The target is the SPbeta prophage-derived protein NrdI from Bacillus subtilis.

Target sequence: MTYESKTGNVKRFVKALQQEFDVEAIEITDDTIINQEFIHITYTIGFGEVPERTLSFINKNKNKIRGVAVSGNKVWGDNYGLAGDKLSAKFHTPLLLKFELSGTKQDLQKIIQEVQLIDKHNTKLDQAQ

Starting nanobody, numbered sequentially along the chain: QVQLQESGGGLVQPGGSLRLSCAASGFKSRIGVESWVRQAPGEGREWVSDILLVGGITFYADSVKGRFTIARDNVKNTLYLLMDSLKSDDTAVYYCARRESPLFKSSSGGYDHWGQGTQVTVSS

Computed backbone of the complex, before any changes:
């Protein structure tokens, strides 16, 4: 997975994922290139705007993205996690999770369950051929 | 070394019950999908059931719904298939399989690892 964090909320969520599930994660830079399918975790700016680095990164890698998750703050009401909705619509990729601030243990379980569902549906398992 | 080993197959009468086990060893990831797949004589492989390793959500083929139950013991790393109300059409070699997630690693999709199979025979 890849992520971008500003205030540490996303970074804490990703570190908790790494500790619980031993997953590999990359904090993106302006130069990050990814060679495989991935999910991306980001935050929301102001009134629901997408971080510029995240937008540029996903544009460069849009054929390999399989889902997004977003941190937000529920005090923004209808703008809560709106960056995730914008990314999902722009890149035609599932919005896997909106979580508040650095998320809960239940949020960690939920994002992993969503990934496993993607893994189940991406193959010919149901046809067994 | 990763390994999947099935056990618990045998001969059973129609309407009988059987429990299959699949012991997993050497896997480091706790994320993935584990499956039961069966193959009857002269036939292709037929998907039977899945379980998500995290969250334990289960899925069944229509041919086994209400009769079979997939379960996992995460402490023993053992997958089970509880088969009730067995029919002659359930006669097959039953395989367990485990797929790693390509979204977290560079490994390929589909069934990455297979057991050797255990025979289930439903006959009078």
């Amino acid at each position: 997975m890849t992520y971008e964090s500003k205030t540490g909320n996303v970074k804490r969520f990703v570190k908790a994922l790494q500790q619980e599930f031993d997953v590999e994660a990359i904090e993106i830079t302006d130069d990050t290139i990814i060679n495989q399918e991935f999910i991306h975790i980001t935050y929301t700016i102001g009134f629901g705007e997408v971080p510029e680095r995240t937008l540029s990164f996903i544009n460069k890698n849009k054929n390999k993205i399989r889902g997004v998750a977003v941190s937000g703050n529920k005090v923004w009401g209808d703008n809560y996690g709106l960056a995730g909705d914008k990314l999902s619509a722009k890149f035609h990729t599932p919005l896997l999770l909106k979580f508040e601030l650095s998320g809960t243990k239940q949020d960690l379980q939920k994002i992993i369950q969503e990934v496993q569902l993607i893994d189940k549906h991406n193959t010919k398992l149901d046809q067994a051929q | 070394q990763v390994q999947l080993q099935e056990s618990g197959g045998g001969l059973v009468q129609p309407g009988g019950s059987l429990r299959l086990s699949c012991a997993a060893s050497g896997f480091k990831s706790r994320i993935g999908v584990e499956s039961w797949v069966r193959q009857a004589p002269g036939e292709g492989r037929e998907w039977v059931s899945d379980i998500l390793l995290v969250g334990g959500i289960t899925f069944y083929a229509d041919s086994v719904k209400g009769r079979f139950t997939i379960a996992r013991d995460n402490v023993k790393n053992t997958l089970y298939l509880l088969m009730d109300s067995l029919k002659s059409d359930d006669t097959a070699v039953y395989y367990c399989a485990r797929r790693e997630s390509p979204l977290f690693k560079s490994s390929s999709g589909g069934y990455d690892h297979w057991g050797q199979g255990t025979q289930v025979t439903v006959s009078s």

All structures and binding outcomes here are computed predictions, and none comes from an assay.

## Mutant 1

Q: Imagine the starting binder, our first baseline, with only V33→F + F104→W. How does its affinity compare?

A: Predicted affinity is higher, and this becomes the baseline. V33 only grazes the target, whereas F33 lies against target D119, K120 and T123. W104 keeps target M1, V23 and V115, trading I112 for I39. Either larger side chain may help by burying more surface.

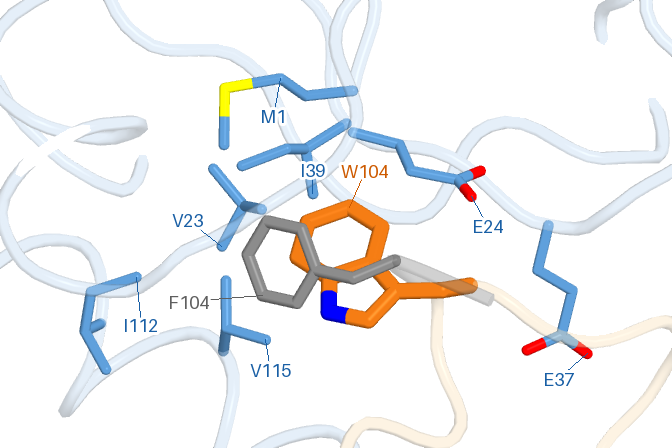
F104→W near target M1, V23, I39 and V115, with the old side chain gray, the new orange and target residues blue. Each close-up shows one of several predicted models, with close polar atoms joined by dashes; a bond that most other predictions lack is treated as absent in the text.

## Mutant 2

Q: Where does L103→N + S106→Y stand against the baseline?

A: Level in predicted binding, so the baseline stays. N103 gives up leucine's packing against target E37, R66, V115 and I118, and Y106 finds no steady partner. Binder P102 gains target F21 and V23, perhaps compensating.

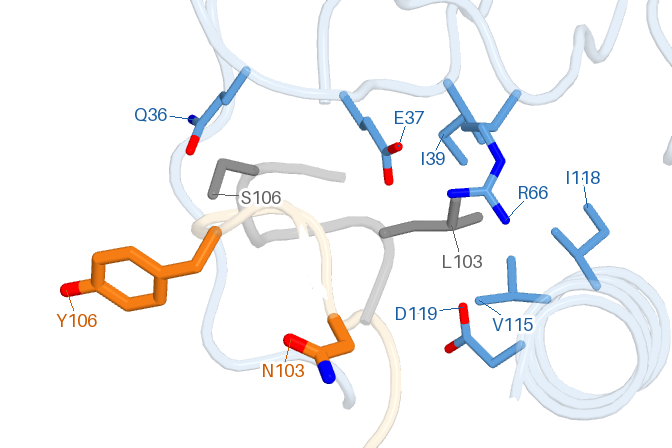
L103→N + S106→Y near target Q36, E37, R66 and V115.

## Mutant 3

Q: Does I57→H + D112→H compromise binding?

A: No, predicted binding is intact, though neither mutation is kept. H57 turns a glancing contact with target Q113 into a hydrogen bond, while H112 loses a faint one with target Q129. The new bond may merely replace one to water.

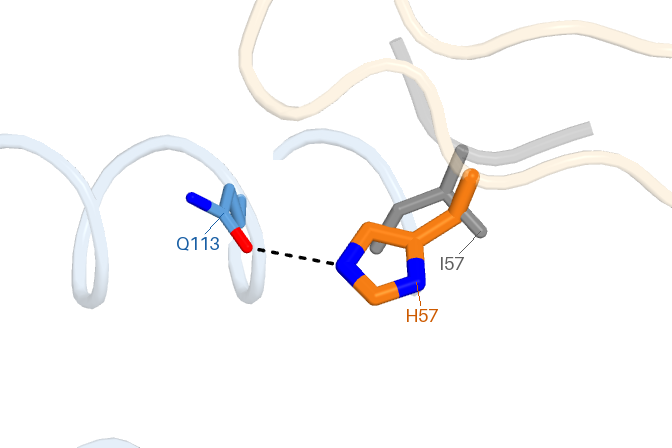
I57→H beside target Q113.

## Mutant 4

Q: Is binding preserved, improved or reduced following L52→Y + W104→S?

A: Reduced, in the prediction. Y52 adds target K120 to Q116 and L117, but small, polar S104 abandons the target's hydrophobic patch of M1, V23, I39 and V115. That loss is a plausible cause, although the tyrosine may contribute.

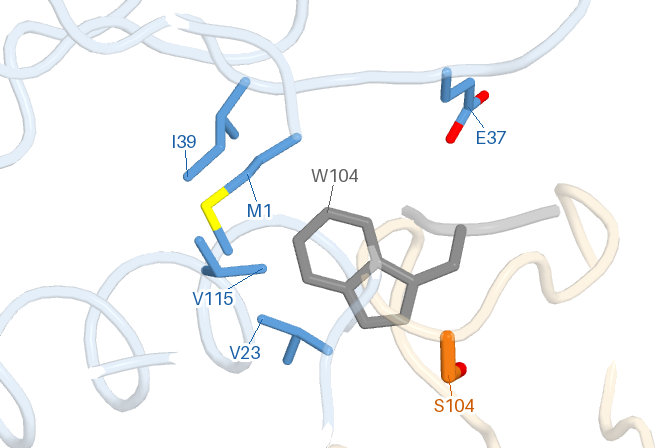
W104→S near target M1, V23, I39 and V115.

## Mutant 5

Q: Gain, loss or no change from W104→L + G110→E?

A: No change is predicted, and the baseline stays. L104 retains only V23 of that target patch, while E110 forms a salt bridge with target K124, which glycine only brushes. The charge pair may offset the reduced packing.

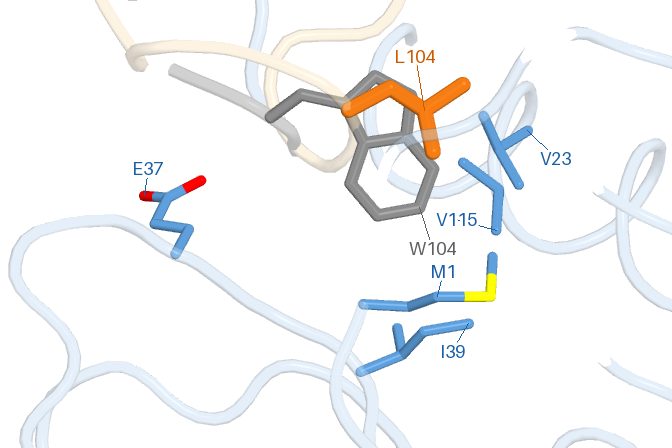
W104→L near target M1, V23, I39 and V115.

## Mutant 6

Q: Imagine the baseline with just G32→K + S107→Y. How does its affinity compare?

A: Predicted affinity is far lower. In the baseline, G32 hydrogen-bonds through its backbone to target Q116, and S107 has no stable contact. The mutant cannot be placed reliably, so crowding by the long lysine is only a guess.

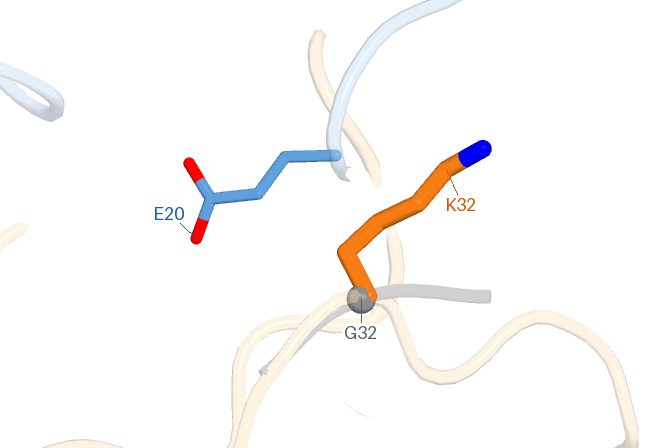
G32→K near target E20, with the old binder overlaid on the new pose.

## Mutant 7

Q: Where does P102→N + Y111→S stand relative to the baseline?

A: Behind in predicted binding. Proline's packing against target D119 fades to a light touch, and tyrosine's against target T123 disappears. Binder G109 also loses its backbone bond to target K124. Replacing both rings with small polar groups probably loosens this loop, CDR3.

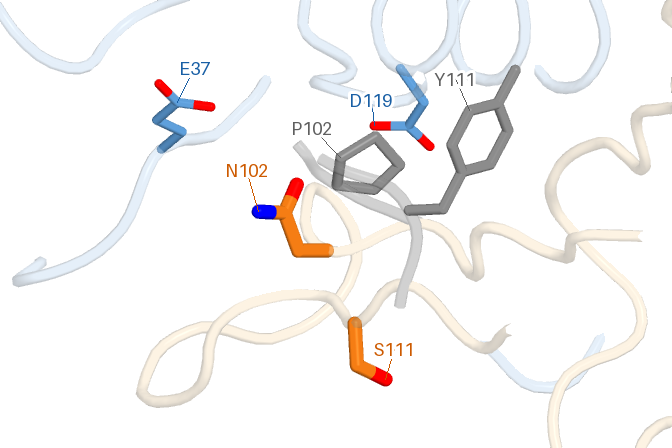
P102→N + Y111→S with target E37 and D119, the old binder overlaid on the new pose.

## Mutant 8

Q: Does R30→K + S106→K compromise binding?

A: No, modelled binding is about the same, and the baseline stays. Both positions only skim the target before and after, with K30 near target Q116 and K106 near target E37. Neither lysine forms a salt bridge.

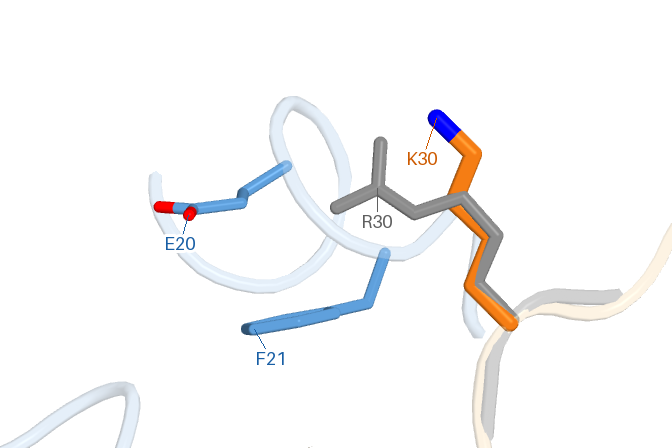
R30→K near target E20 and F21.

## Mutant 9

Q: Is binding preserved, improved or reduced following F33→E + P102→I?

A: Predicted binding is reduced. E33 forms a salt bridge with target K120 but loses the ring's contacts with D119 and T123. I102 adds target V115 and a backbone bond to D119. The pose shifts, and binder D50 and F59 lose packing, which may outweigh those gains.

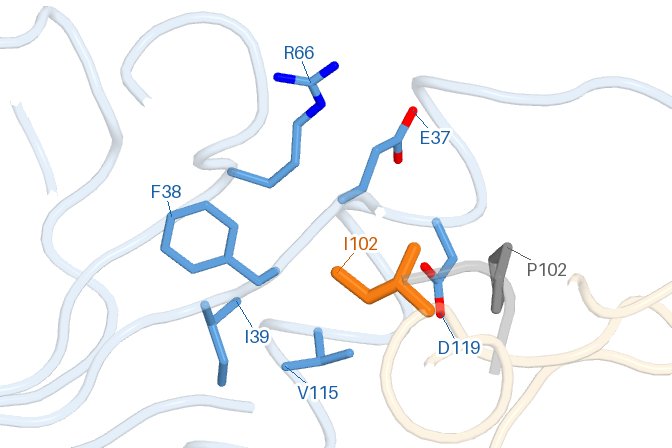
P102→I near target E37, R66, V115 and D119.

## Mutant 10

Q: Gain, loss or no change from P102→I + W104→F?

A: A predicted gain, and both mutations enter the baseline. Where proline rests only on target D119, I102 reaches target E37, R66 and V115 and hydrogen-bonds to D119, possibly using the backbone NH that proline lacks. F104 has no steady contact here, but binder L103 moves onto target M1 and V23, so the loop seems to repack.

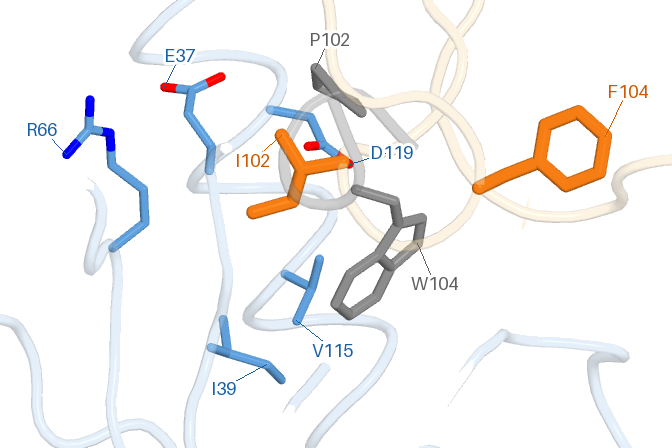
P102→I + W104→F near target E37, R66, V115 and D119, with the old binder overlaid on the new pose.

## Mutant 11

Q: Imagine changing only S101→H + G109→Y. How does affinity compare with the baseline?

A: It is predicted to be lower. Both positions keep their hydrogen bonds and add packing, H101 against target D119 and Y109 against target N122 and Q127. However, binder I102 loses target E37 and R66, suggesting that the added bulk displaces the loop.

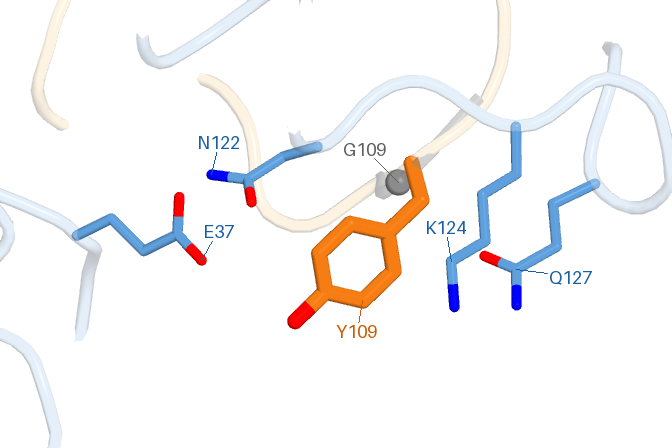
G109→Y near target N122, K124 and Q127.

## Mutant 12

Q: Where does F33→T + G109→Q stand against the baseline?

A: Behind, as modelled. T33 loses the ring's packing against target D119, K120 and T123, and binder Q109 loses glycine's backbone bond to target K124. Either loss could be responsible.

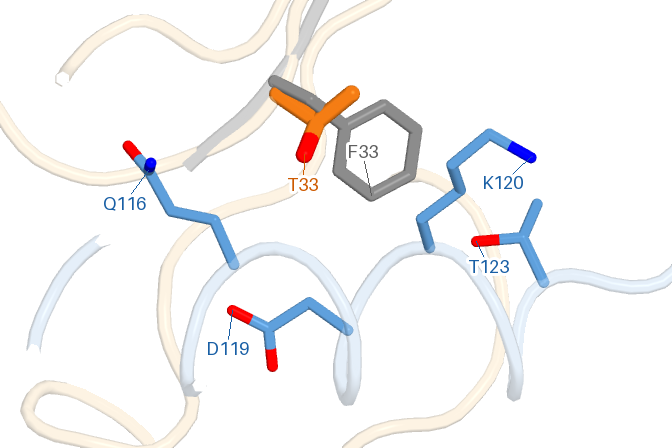
F33→T near target Q116, D119, K120 and T123.

## Mutant 13

Q: Does L53→Q + V54→Y compromise binding?

A: No, predicted binding holds level, and the baseline stays. Q53 gains a backbone bond to target Q116. Y54 keeps target F21 and I112 and adds Q109 and Q113, but stops packing against Q116. Binder R30 loses its bond to target E20, so gains and losses may cancel.

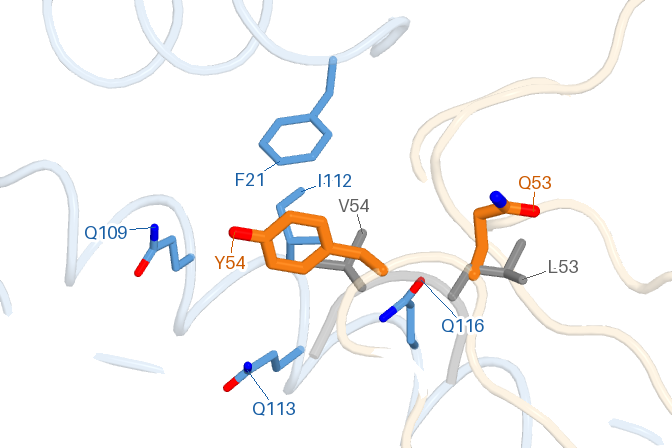
L53→Q + V54→Y near target F21, Q109, I112, Q113 and Q116.

## Mutant 14

Q: Is binding preserved, improved or reduced following I31→V + I57→R?

A: Slightly improved in the prediction, making this the baseline. V31 sits against target F21, I112 and Q116 just as isoleucine does, and R57 swaps a faint contact with target Q113 for one with L117. The contacts do not explain the small gain.

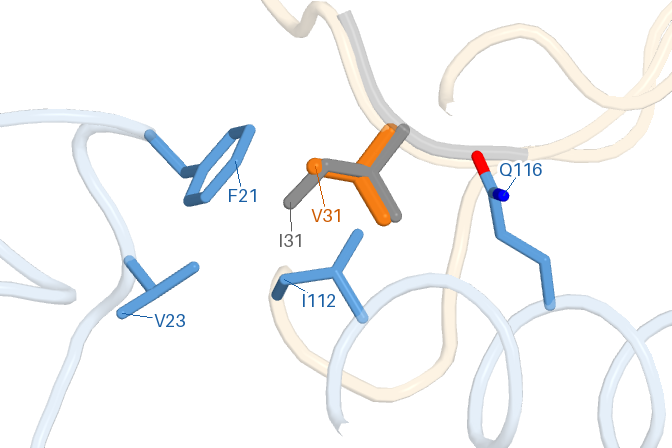
I31→V near target F21, I112 and Q116.

## Mutant 15

Q: Gain, loss or no change from F33→E + I102→P?

A: A large predicted loss, with a shifted pose. E33 gives up packing against target D119, K120 and T123, and its charge may sit poorly near D119. P102 bonds to target Q36 but loses E37, R66 and the backbone bond to D119.

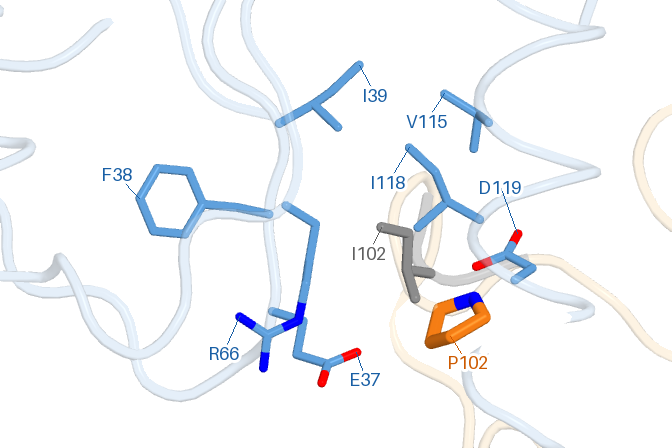
I102→P near target E37, R66 and D119.

## Mutant 16

Q: Imagine a binder differing from the baseline only by G32→L + I102→A. How does its affinity compare?

A: Expected affinity is far lower. L32 adds packing against target Q116 and D119, but its neighbour V31 loses target F21, I112 and Q116, as though wedged away. The short A102 no longer reaches target E37 or R66.

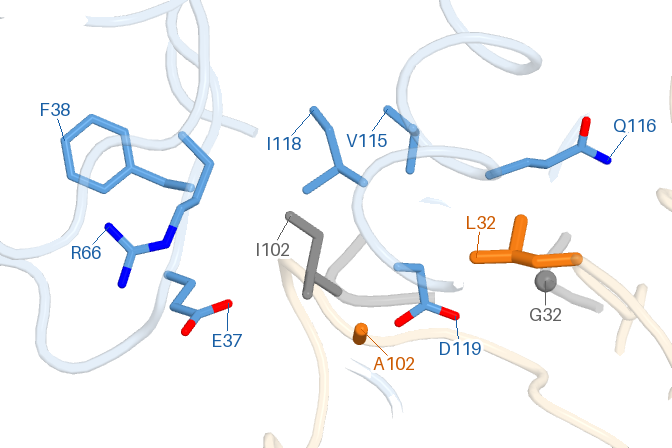
G32→L + I102→A near target E37, R66, Q116 and D119.

## Mutant 17

Q: Where does V31→I + F33→V stand relative to the baseline?

A: Level in predicted binding, so the baseline stays. I31 keeps the same partners, and V33 holds target D119 and K120 while losing T123. In this setting, a smaller hydrophobic side chain at 33 appears sufficient.

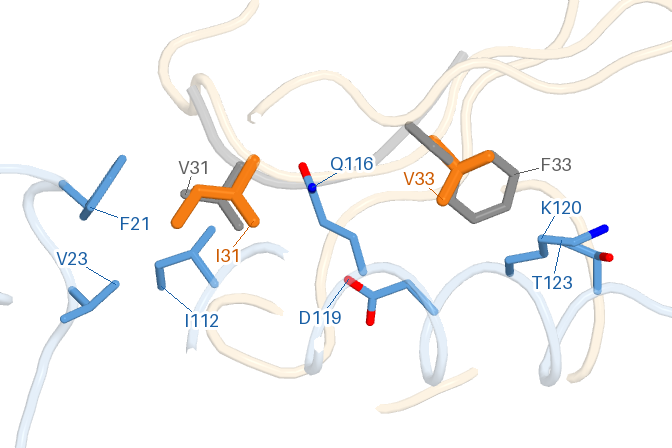
V31→I + F33→V near target F21, I112, D119 and K120.

## Mutant 18

Q: Does R30→K + F33→T compromise binding?

A: Yes, predicted binding is compromised. K30 loses arginine's bond to the backbone of target E20, and T33 only brushes target Q116 and K120. Since R30→K and the similarly sized V33 are tolerated in other mutants, threonine's polarity is the likelier cause.

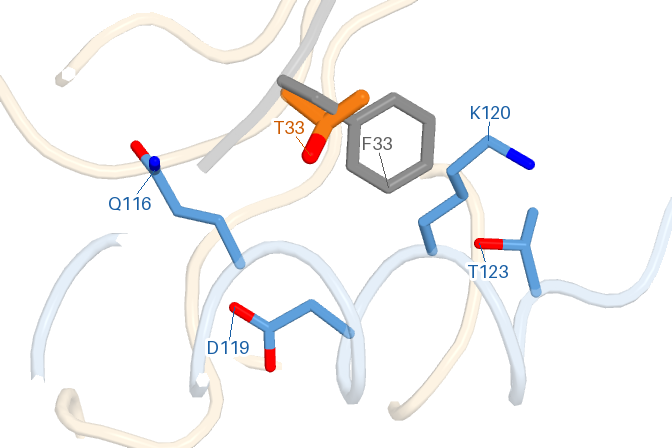
F33→T beside target Q116, D119, K120 and T123.

## Mutant 19

Q: Is binding preserved, improved or reduced following G55→P + G110→P?

A: Predicted binding is greatly reduced. Both prolines make more contact than the glycines, P55 with target Q113 and P110 with target T123, K124 and L125. Yet binder V54, F59 and R99 each lose a contact, suggesting that proline's rigid backbone distorts one or both loops.

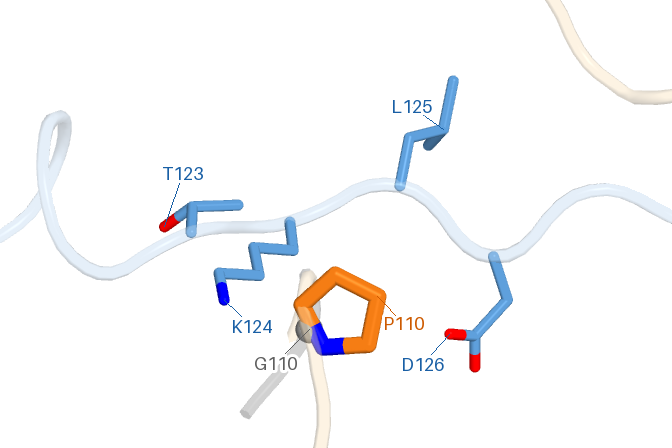
G110→P near target T123, K124 and L125.

## The resulting design

Mutant 14 is the best overall. It is predicted to bind far better than the starting nanobody, and its interface is confidently modelled. It carries I31→V + F33 from V33→F, together with I57→R + P102→I, while position 104 is back to phenylalanine.

Final sequence: QVQLQESGGGLVQPGGSLRLSCAASGFKSRVGFESWVRQAPGEGREWVSDILLVGGRTFYADSVKGRFTIARDNVKNTLYLLMDSLKSDDTAVYYCARRESILFKSSSGGYDHWGQGTQVTVSS

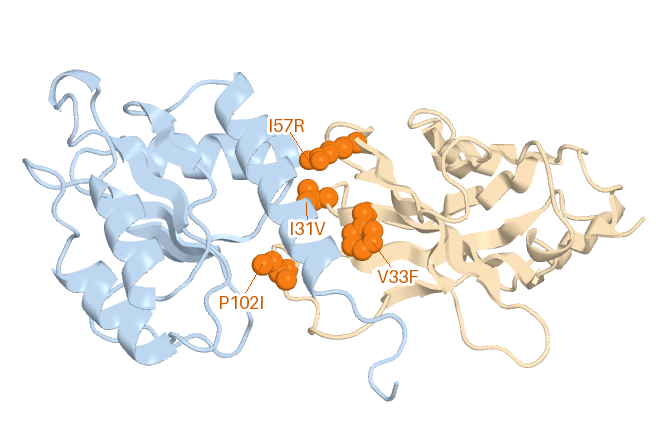
The final complex, with the target pale blue, the binder pale orange and side chains that differ from the start as orange spheres.

## What this target wants

The predictions favor hydrophobic side chains along the target helix around Q116. Valine or isoleucine at binder 31 and valine or tyrosine at 54 cover target F21 and I112, while binder L52 and F59 cover target L117. Phenylalanine or valine at 33 lies against target D119 and K120, and binder D50 pairs with that lysine's charge.

In CDR3, they favor isoleucine at 102, reaching target E37 and R66, and hydrophobic residues at 103 and 104 around target V23, although asparagine is tolerated at 103. Binder R99, S101 and G109 supply hydrogen bonds, and binder V37, R45, Y111 and W114 surround target L125.

The mutations come in pairs, so individual blame is an inference. Still, the predictions favor keeping glycine at binder 32 and 109, and avoiding glutamate or threonine at 33, serine at 104 or 111, and prolines at 55 and 110. Added contacts do not by themselves improve predicted binding, especially when existing ones are lost.